Client: The target is the regulatory protein RecX from Oceanospirillales, possibly just one domain of it, and the binder is an 83-residue minibinder.

Target sequence: MKKKLKPDPLDRSDLINRATALLGRRDYSRQELWRKLSPLAESTETLNEVLDYLATLGWQSDQRFTSQLVNSLVRRGRGPLRISRDLSGKGIDQSMAEEAIGQTDEISWYEAARAEAVKKLRTLKLPLSEARPKLYRFLLYRGFTPDIIQSVLQDPVLSGEEDTA

Starting design: GLSDAEFLIEFLKLEIKYGPDPGEDAFYDLADEADIPPDRAFRQFAEFQRIMDYDDLEIKAKLAEEIFGVPKDEFKKKVRKMQ

How does the binder sit?

Consultant: The complexes are computer models, so every structure and binding outcome is predicted rather than measured. The binder lays its second and third helices against a mostly helical, positively charged surface. Its Glu24, Asp25, Asp29 and Asp32 form salt bridges with target arginines and a lysine, while its Tyr28, Pro38, Ala41 and Phe42 gather around the target's Tyr141. Further along, binder residues from Arg50 to Ile59 meet the target's Arg35, Lys36, Pro39 and Lys90.

Client: What does D29W do? The binder's Asp29, in helix 2, forms a salt bridge with the target's Lys120.

Consultant: It is predicted to weaken binding greatly. The binder no longer has a reliable placement, so the new contacts are unknown. Trading a small charged partner for a bulky neutral ring probably suits this spot poorly.

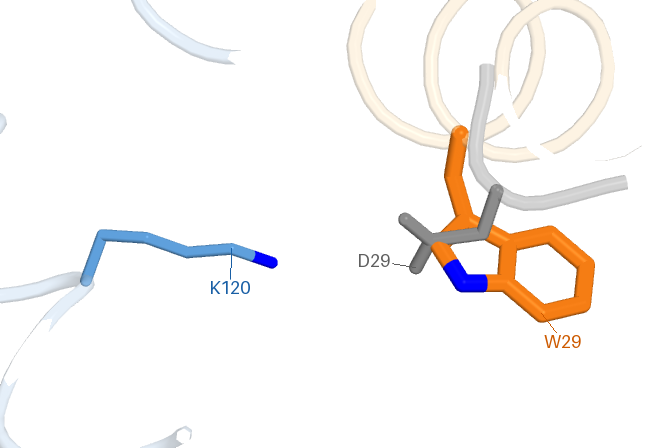
D29W is shown with the target's Lys120, with the old side chain in gray, the new one in orange and target residues in blue. Dashes in these pictures mark polar contacts in a single prediction; the text goes by what most predictions agree on, which may be fewer bonds.

Client: And Y54G? Tyr54 sits in a binder loop, against the target's Arg35.

Consultant: Predicted binding is about the same, so the starting design stays. Glycine makes no lasting contact, and the binder shifts. Its Asp25, for example, exchanges the target's Arg142 for Arg76. The rearrangement may compensate for the missing ring.

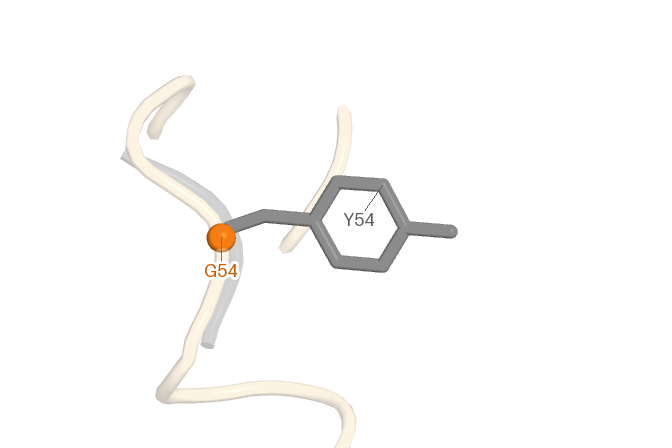
Y54G is shown with the old binder laid onto the new pose, and no target residue is near enough to draw.

Client: The binder's Pro38, in helix 3, rests against the target's Arg137 and Tyr141. What about P38N?

Consultant: A large weakening of binding is predicted, and the binder's position becomes uncertain. Proline offers a compact nonpolar surface and restrains the backbone, and asparagine probably replaces neither role.

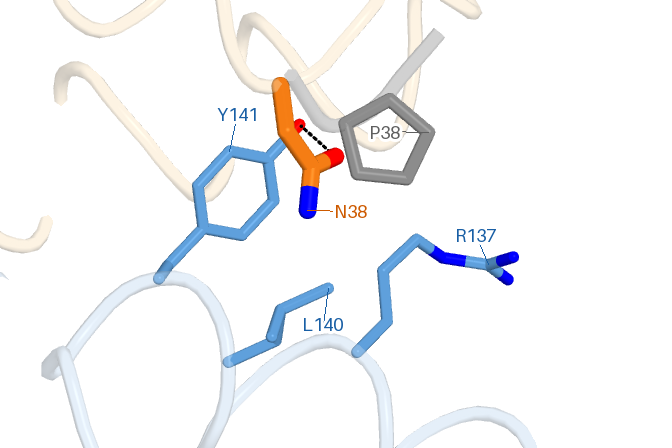
P38N is shown with the target's Arg137, Leu140 and Tyr141.

Client: And P38Q, which puts a longer amide beside the same target residues?

Consultant: That is predicted to weaken binding too, though less severely, again without a dependable placement. Together, the two designs suggest that a flexible polar side chain is a poor replacement for this proline.

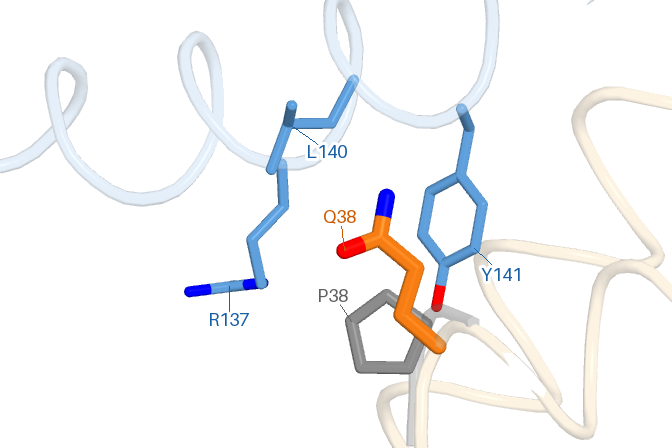
P38Q is shown with the target's Arg137, Leu140 and Tyr141.

Client: Gln49, in the binder's helix 3, hydrogen bonds to the target's Arg85. How does Q49K fare?

Consultant: The substitution is predicted to weaken binding, and the model cannot settle on an arrangement. Lysine cannot accept a hydrogen bond from arginine, and its positive charge is likely repelled here.

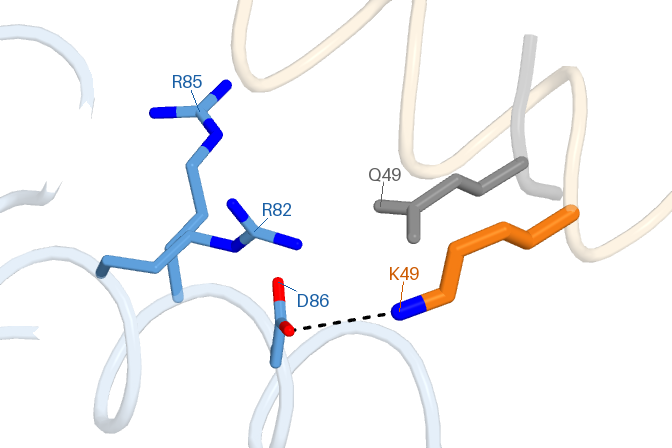
Q49K is shown with the target's Arg82, Arg85 and Asp86.

Client: What about Y28F in helix 2? The binder's Tyr28 hydrogen bonds to the target's Arg85 and lies against its Tyr141.

Consultant: This is predicted to strengthen binding greatly, and it becomes the best design so far. Phe28 keeps the contact with Tyr141 and also meets the target's Arg82. Elsewhere, the binder's Asp25 gains a salt bridge with the target's Arg78, and the backbone of its Ile36 hydrogen bonds to Tyr141. Without the hydroxyl, the ring may settle into a position worth more than the lost hydrogen bond.

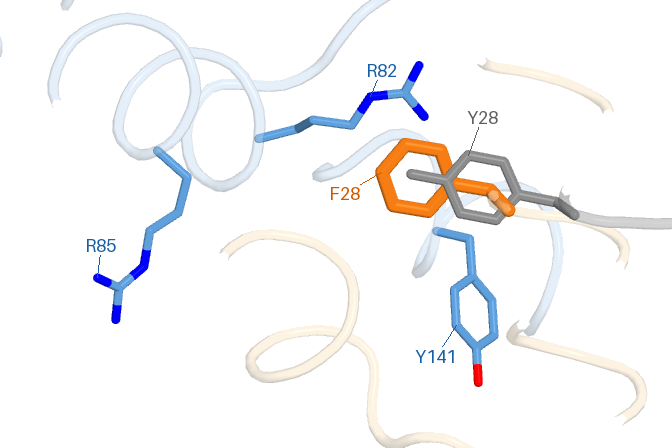
Y28F is shown with the target's Arg82, Arg85 and Tyr141.

Client: With Phe28 in place, what does F42Y do? Phe42, in the binder's helix 3, touches the target's Leu81, Arg82, Arg85, Tyr141 and Gly143.

Consultant: Binding is predicted to weaken sharply. Tyr42 keeps Arg85 and Tyr141 and hydrogen bonds to the target backbone at Leu140 and Tyr141, but leaves Leu81, Arg82 and Gly143. Accommodating the hydroxyl seems to draw the ring out of a close fit.

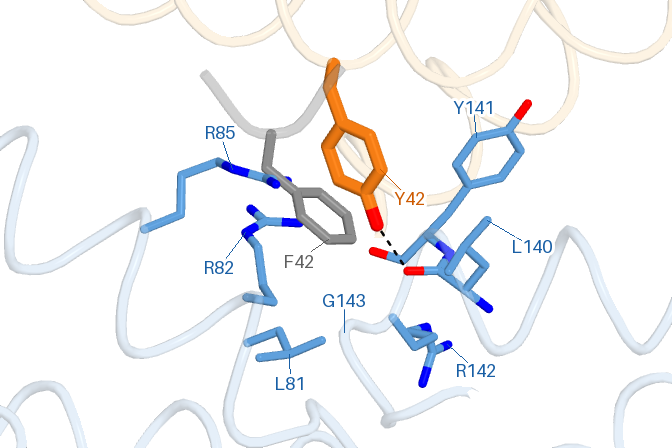
F42Y is shown with target residues including Leu81, Arg82, Arg85, Leu140 and Tyr141.

Client: The binder's Glu24, in helix 2, now forms salt bridges with the target's Arg76, Arg78 and Arg82. What happens with E24Q?

Consultant: Predicted binding is essentially unchanged, and Glu24 stays. Gln24 only grazes Arg82, while the binder's Asp32 gains a backbone hydrogen bond with the target's Arg137. Those salt bridges may be worth less than they appear, as is common for charges exposed to water.

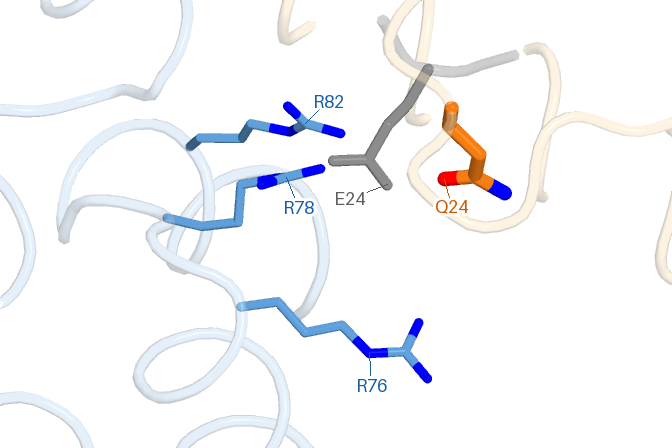
E24Q is shown with the target's Arg76, Arg78 and Arg82.

Client: And A41V? Ala41, in the binder's helix 3, touches the target's Tyr141.

Consultant: It is predicted to strengthen binding by a wide margin, making Y28F+A41V the best design so far. Val41 meets the same tyrosine, and its extra methyl groups probably fill the space beside the ring better. The binder's Phe28 also moves from the target's Arg82 to Arg142, and its Asp21 gains salt bridges with Arg76 and Arg78, so the benefit may be partly indirect.

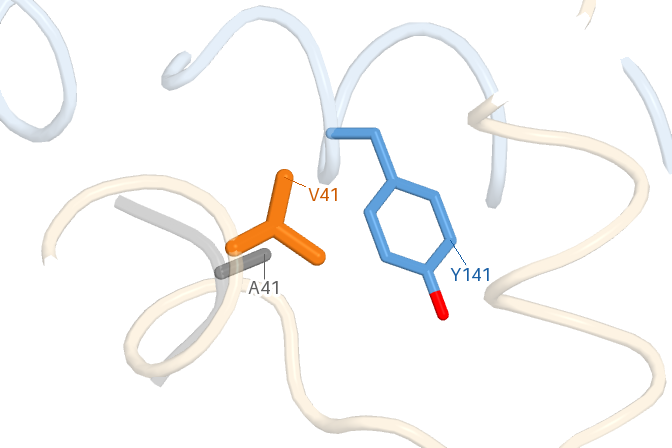
A41V is shown with the target's Tyr141.

Client: On that background, what about F42M? The binder's Phe42 still reaches the target's Leu81, Arg82, Arg85, Tyr141 and Gly143.

Consultant: The prediction is much weaker binding. Met42 retains only Arg85 and Tyr141, and the binder's Ala31 and Asp32 lose their close packing with Tyr141. Methionine gives up the same neighbors as tyrosine did, suggesting that this pocket needs phenylalanine's particular shape.

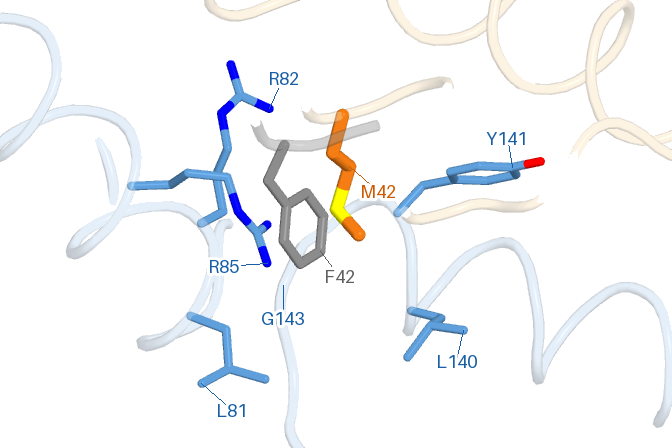
F42M is shown with target residues including Leu81, Arg82, Arg85, Tyr141 and Gly143.

Client: Ala31, in the binder's helix 2, also lies against the target's Tyr141. How does A31K do?

Consultant: It is predicted to weaken binding substantially. Lys31 finds no stable partner, and the binder's Phe28 loses the target's Arg142. A long, positive side chain probably fits badly in a tight spot surrounded by arginines.

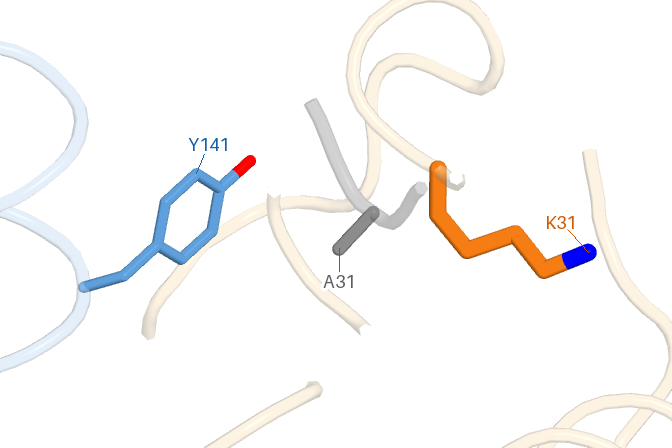
A31K is shown with the target's Tyr141.

Client: What about R43N? The binder's Arg43, in helix 3, is close to the like charge of the target's Arg85.

Consultant: The model predicts that this weakens binding. Asn43 removes the like-charge pairing and hydrogen bonds to Arg85, so the contacts don't explain the result. Asparagine is a poorer helix former than arginine, which might contribute.

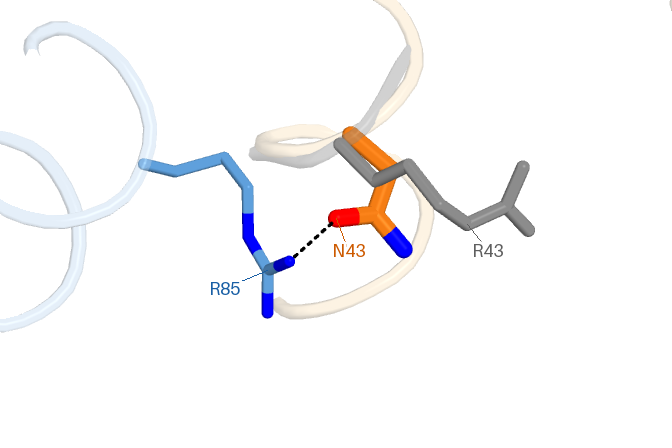
R43N is shown with the target's Arg85.

Client: The binder's Asp32, in helix 2, touches the target's Arg137 and Tyr141, with a salt bridge to the former and a backbone hydrogen bond to the latter. What does D32L do?

Consultant: Binding is predicted to weaken a great deal. Leu32 still touches both, keeps the hydrogen bond and reaches the target's Lys134, but cannot form the salt bridge. The binder's Asp35 pairs with Arg137 instead, while its Asp39 loses the target's Arg85. Extra nonpolar contact apparently cannot replace a well-placed negative charge.

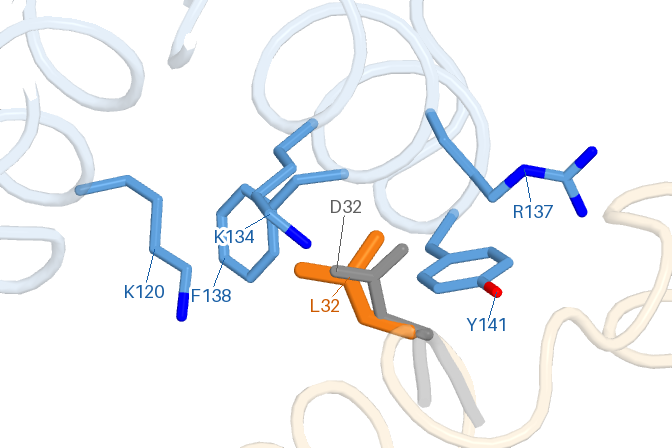
D32L is shown with the old binder laid onto the new pose, beside target residues including Lys134, Arg137 and Tyr141.

Client: And E24L? In the best design so far, the binder's Glu24 pairs with the target's Arg78 and Arg82.

Consultant: This is predicted to weaken binding severely. Leu24 only brushes those arginines, and the binder's Tyr54 loses the target's Pro39. Since glutamine was tolerated, the position may need polarity more than charge, although that comparison comes from before Val41 was added.

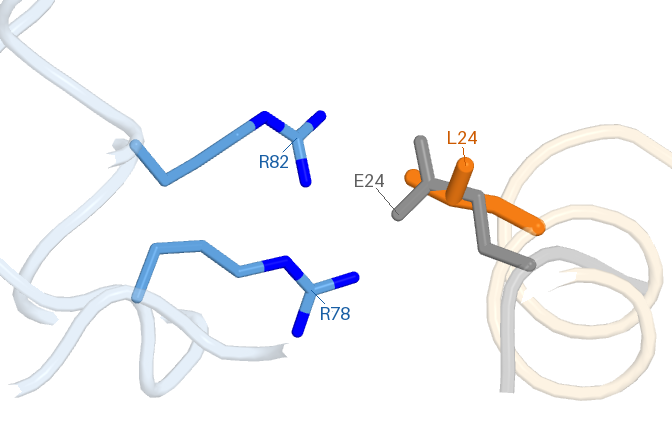
E24L is shown with the target's Arg78 and Arg82.

Client: Asp39, in the binder's helix 3, forms a salt bridge with the target's Arg85. What about D39E?

Consultant: Weaker binding is predicted. Glu39 hardly reaches Arg85, and the binder's Asp21 loses its salt bridge with the target's Arg78. The charge is the same, so the extra methylene probably carries the carboxylate out of position.

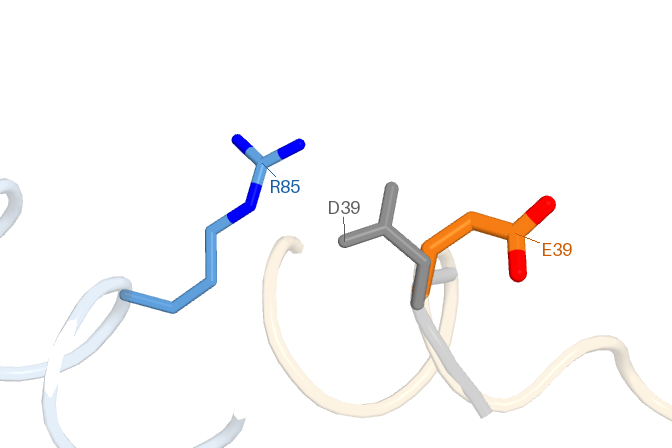
D39E is shown with the target's Arg85.

Client: How about D53I? The binder's Asp53, late in helix 3, pairs with the target's Arg35 and Lys90, though it is also near the target's Glu32.

Consultant: It is predicted to weaken binding considerably, and no trustworthy placement emerges. Isoleucine cannot form salt bridges, which likely matter more here than any repulsion from Glu32.

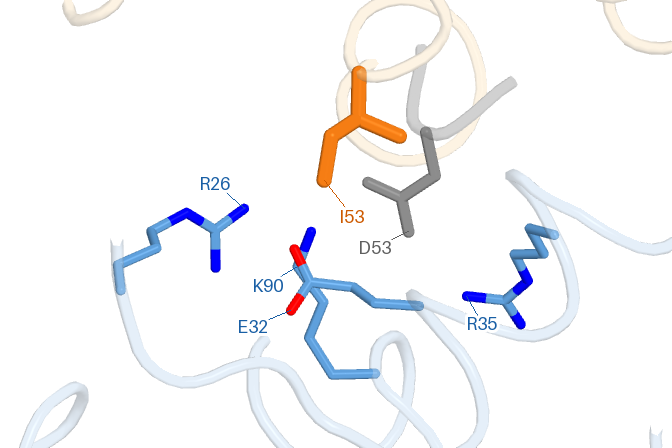
D53I is shown with the variant laid onto the earlier design's pose, beside the target's Arg26, Glu32, Arg35 and Lys90.

Client: And D21S? Asp21, in the binder's helix 2, forms salt bridges with the target's Arg76 and Arg78.

Consultant: The predicted effect is a large weakening of binding. Ser21 makes no persistent contact. The binder's Asp25 picks up Arg78, and its Phe28 moves from the target's Arg142 back to Arg82, partly undoing the arrangement that came with Val41. Asp21 probably helps hold that arrangement.

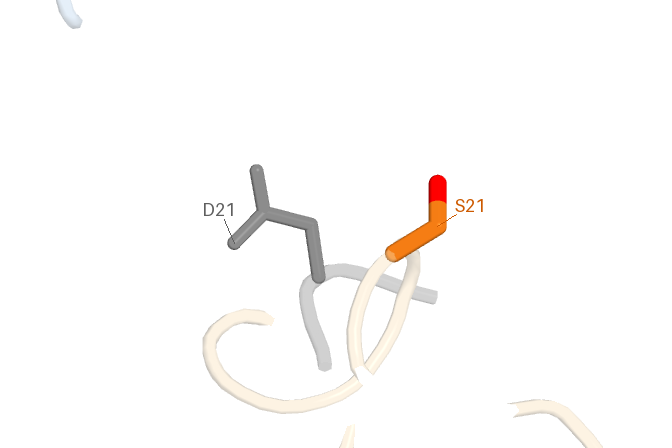
D21S is shown with the old binder laid onto the new pose, and no target residue is near enough to draw.

Client: Which design comes out best overall?

Consultant: Y28F+A41V, which has a confidently modeled interface and is predicted to bind much more strongly than the starting design.

Final sequence: GLSDAEFLIEFLKLEIKYGPDPGEDAFFDLADEADIPPDRVFRQFAEFQRIMDYDDLEIKAKLAEEIFGVPKDEFKKKVRKMQ

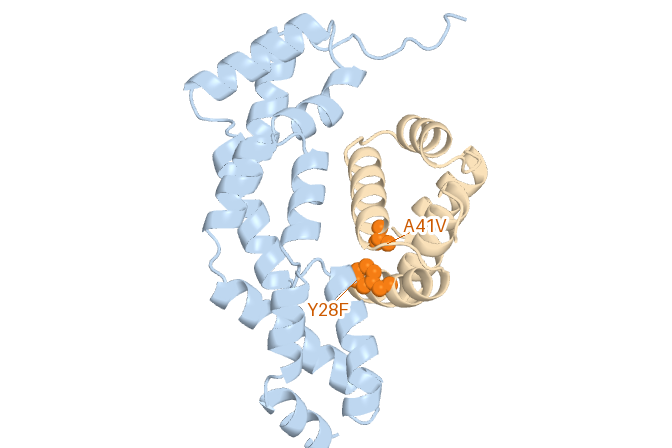
The whole final complex is shown with the target in pale blue, the binder in pale orange and the side chains changed by Y28F+A41V as orange spheres.

Client: So what does this target want from a binder?

Consultant: The predictions favor a closely fitted nonpolar patch around the target's Tyr141. On the binder, that means phenylalanine at 28 and 42, valine at 41, alanine at 31 and proline at 38. They disfavor a ring hydroxyl at 28 or 42, even though it makes hydrogen bonds, along with methionine at 42, lysine at 31 and amides at 38.

Around that patch, they favor aspartates facing the target's positive charges: the binder's Asp21 at Arg76 and Arg78, Asp32 at Arg137, Asp39 at Arg85, and Asp53 at Arg35 and Lys90. Length matters as well as charge, since glutamate does worse at 39. Binder position 24 appears to accept glutamate or glutamine, and Tyr54 looks dispensable, at least in the starting design.

The predictions argue against hydrophobic replacements at binder positions 24, 29, 32 and 53, lysine at 49 and asparagine at 43. Above all, they favor small refinements of fit near the target's Tyr141 that preserve the surrounding charge pairing.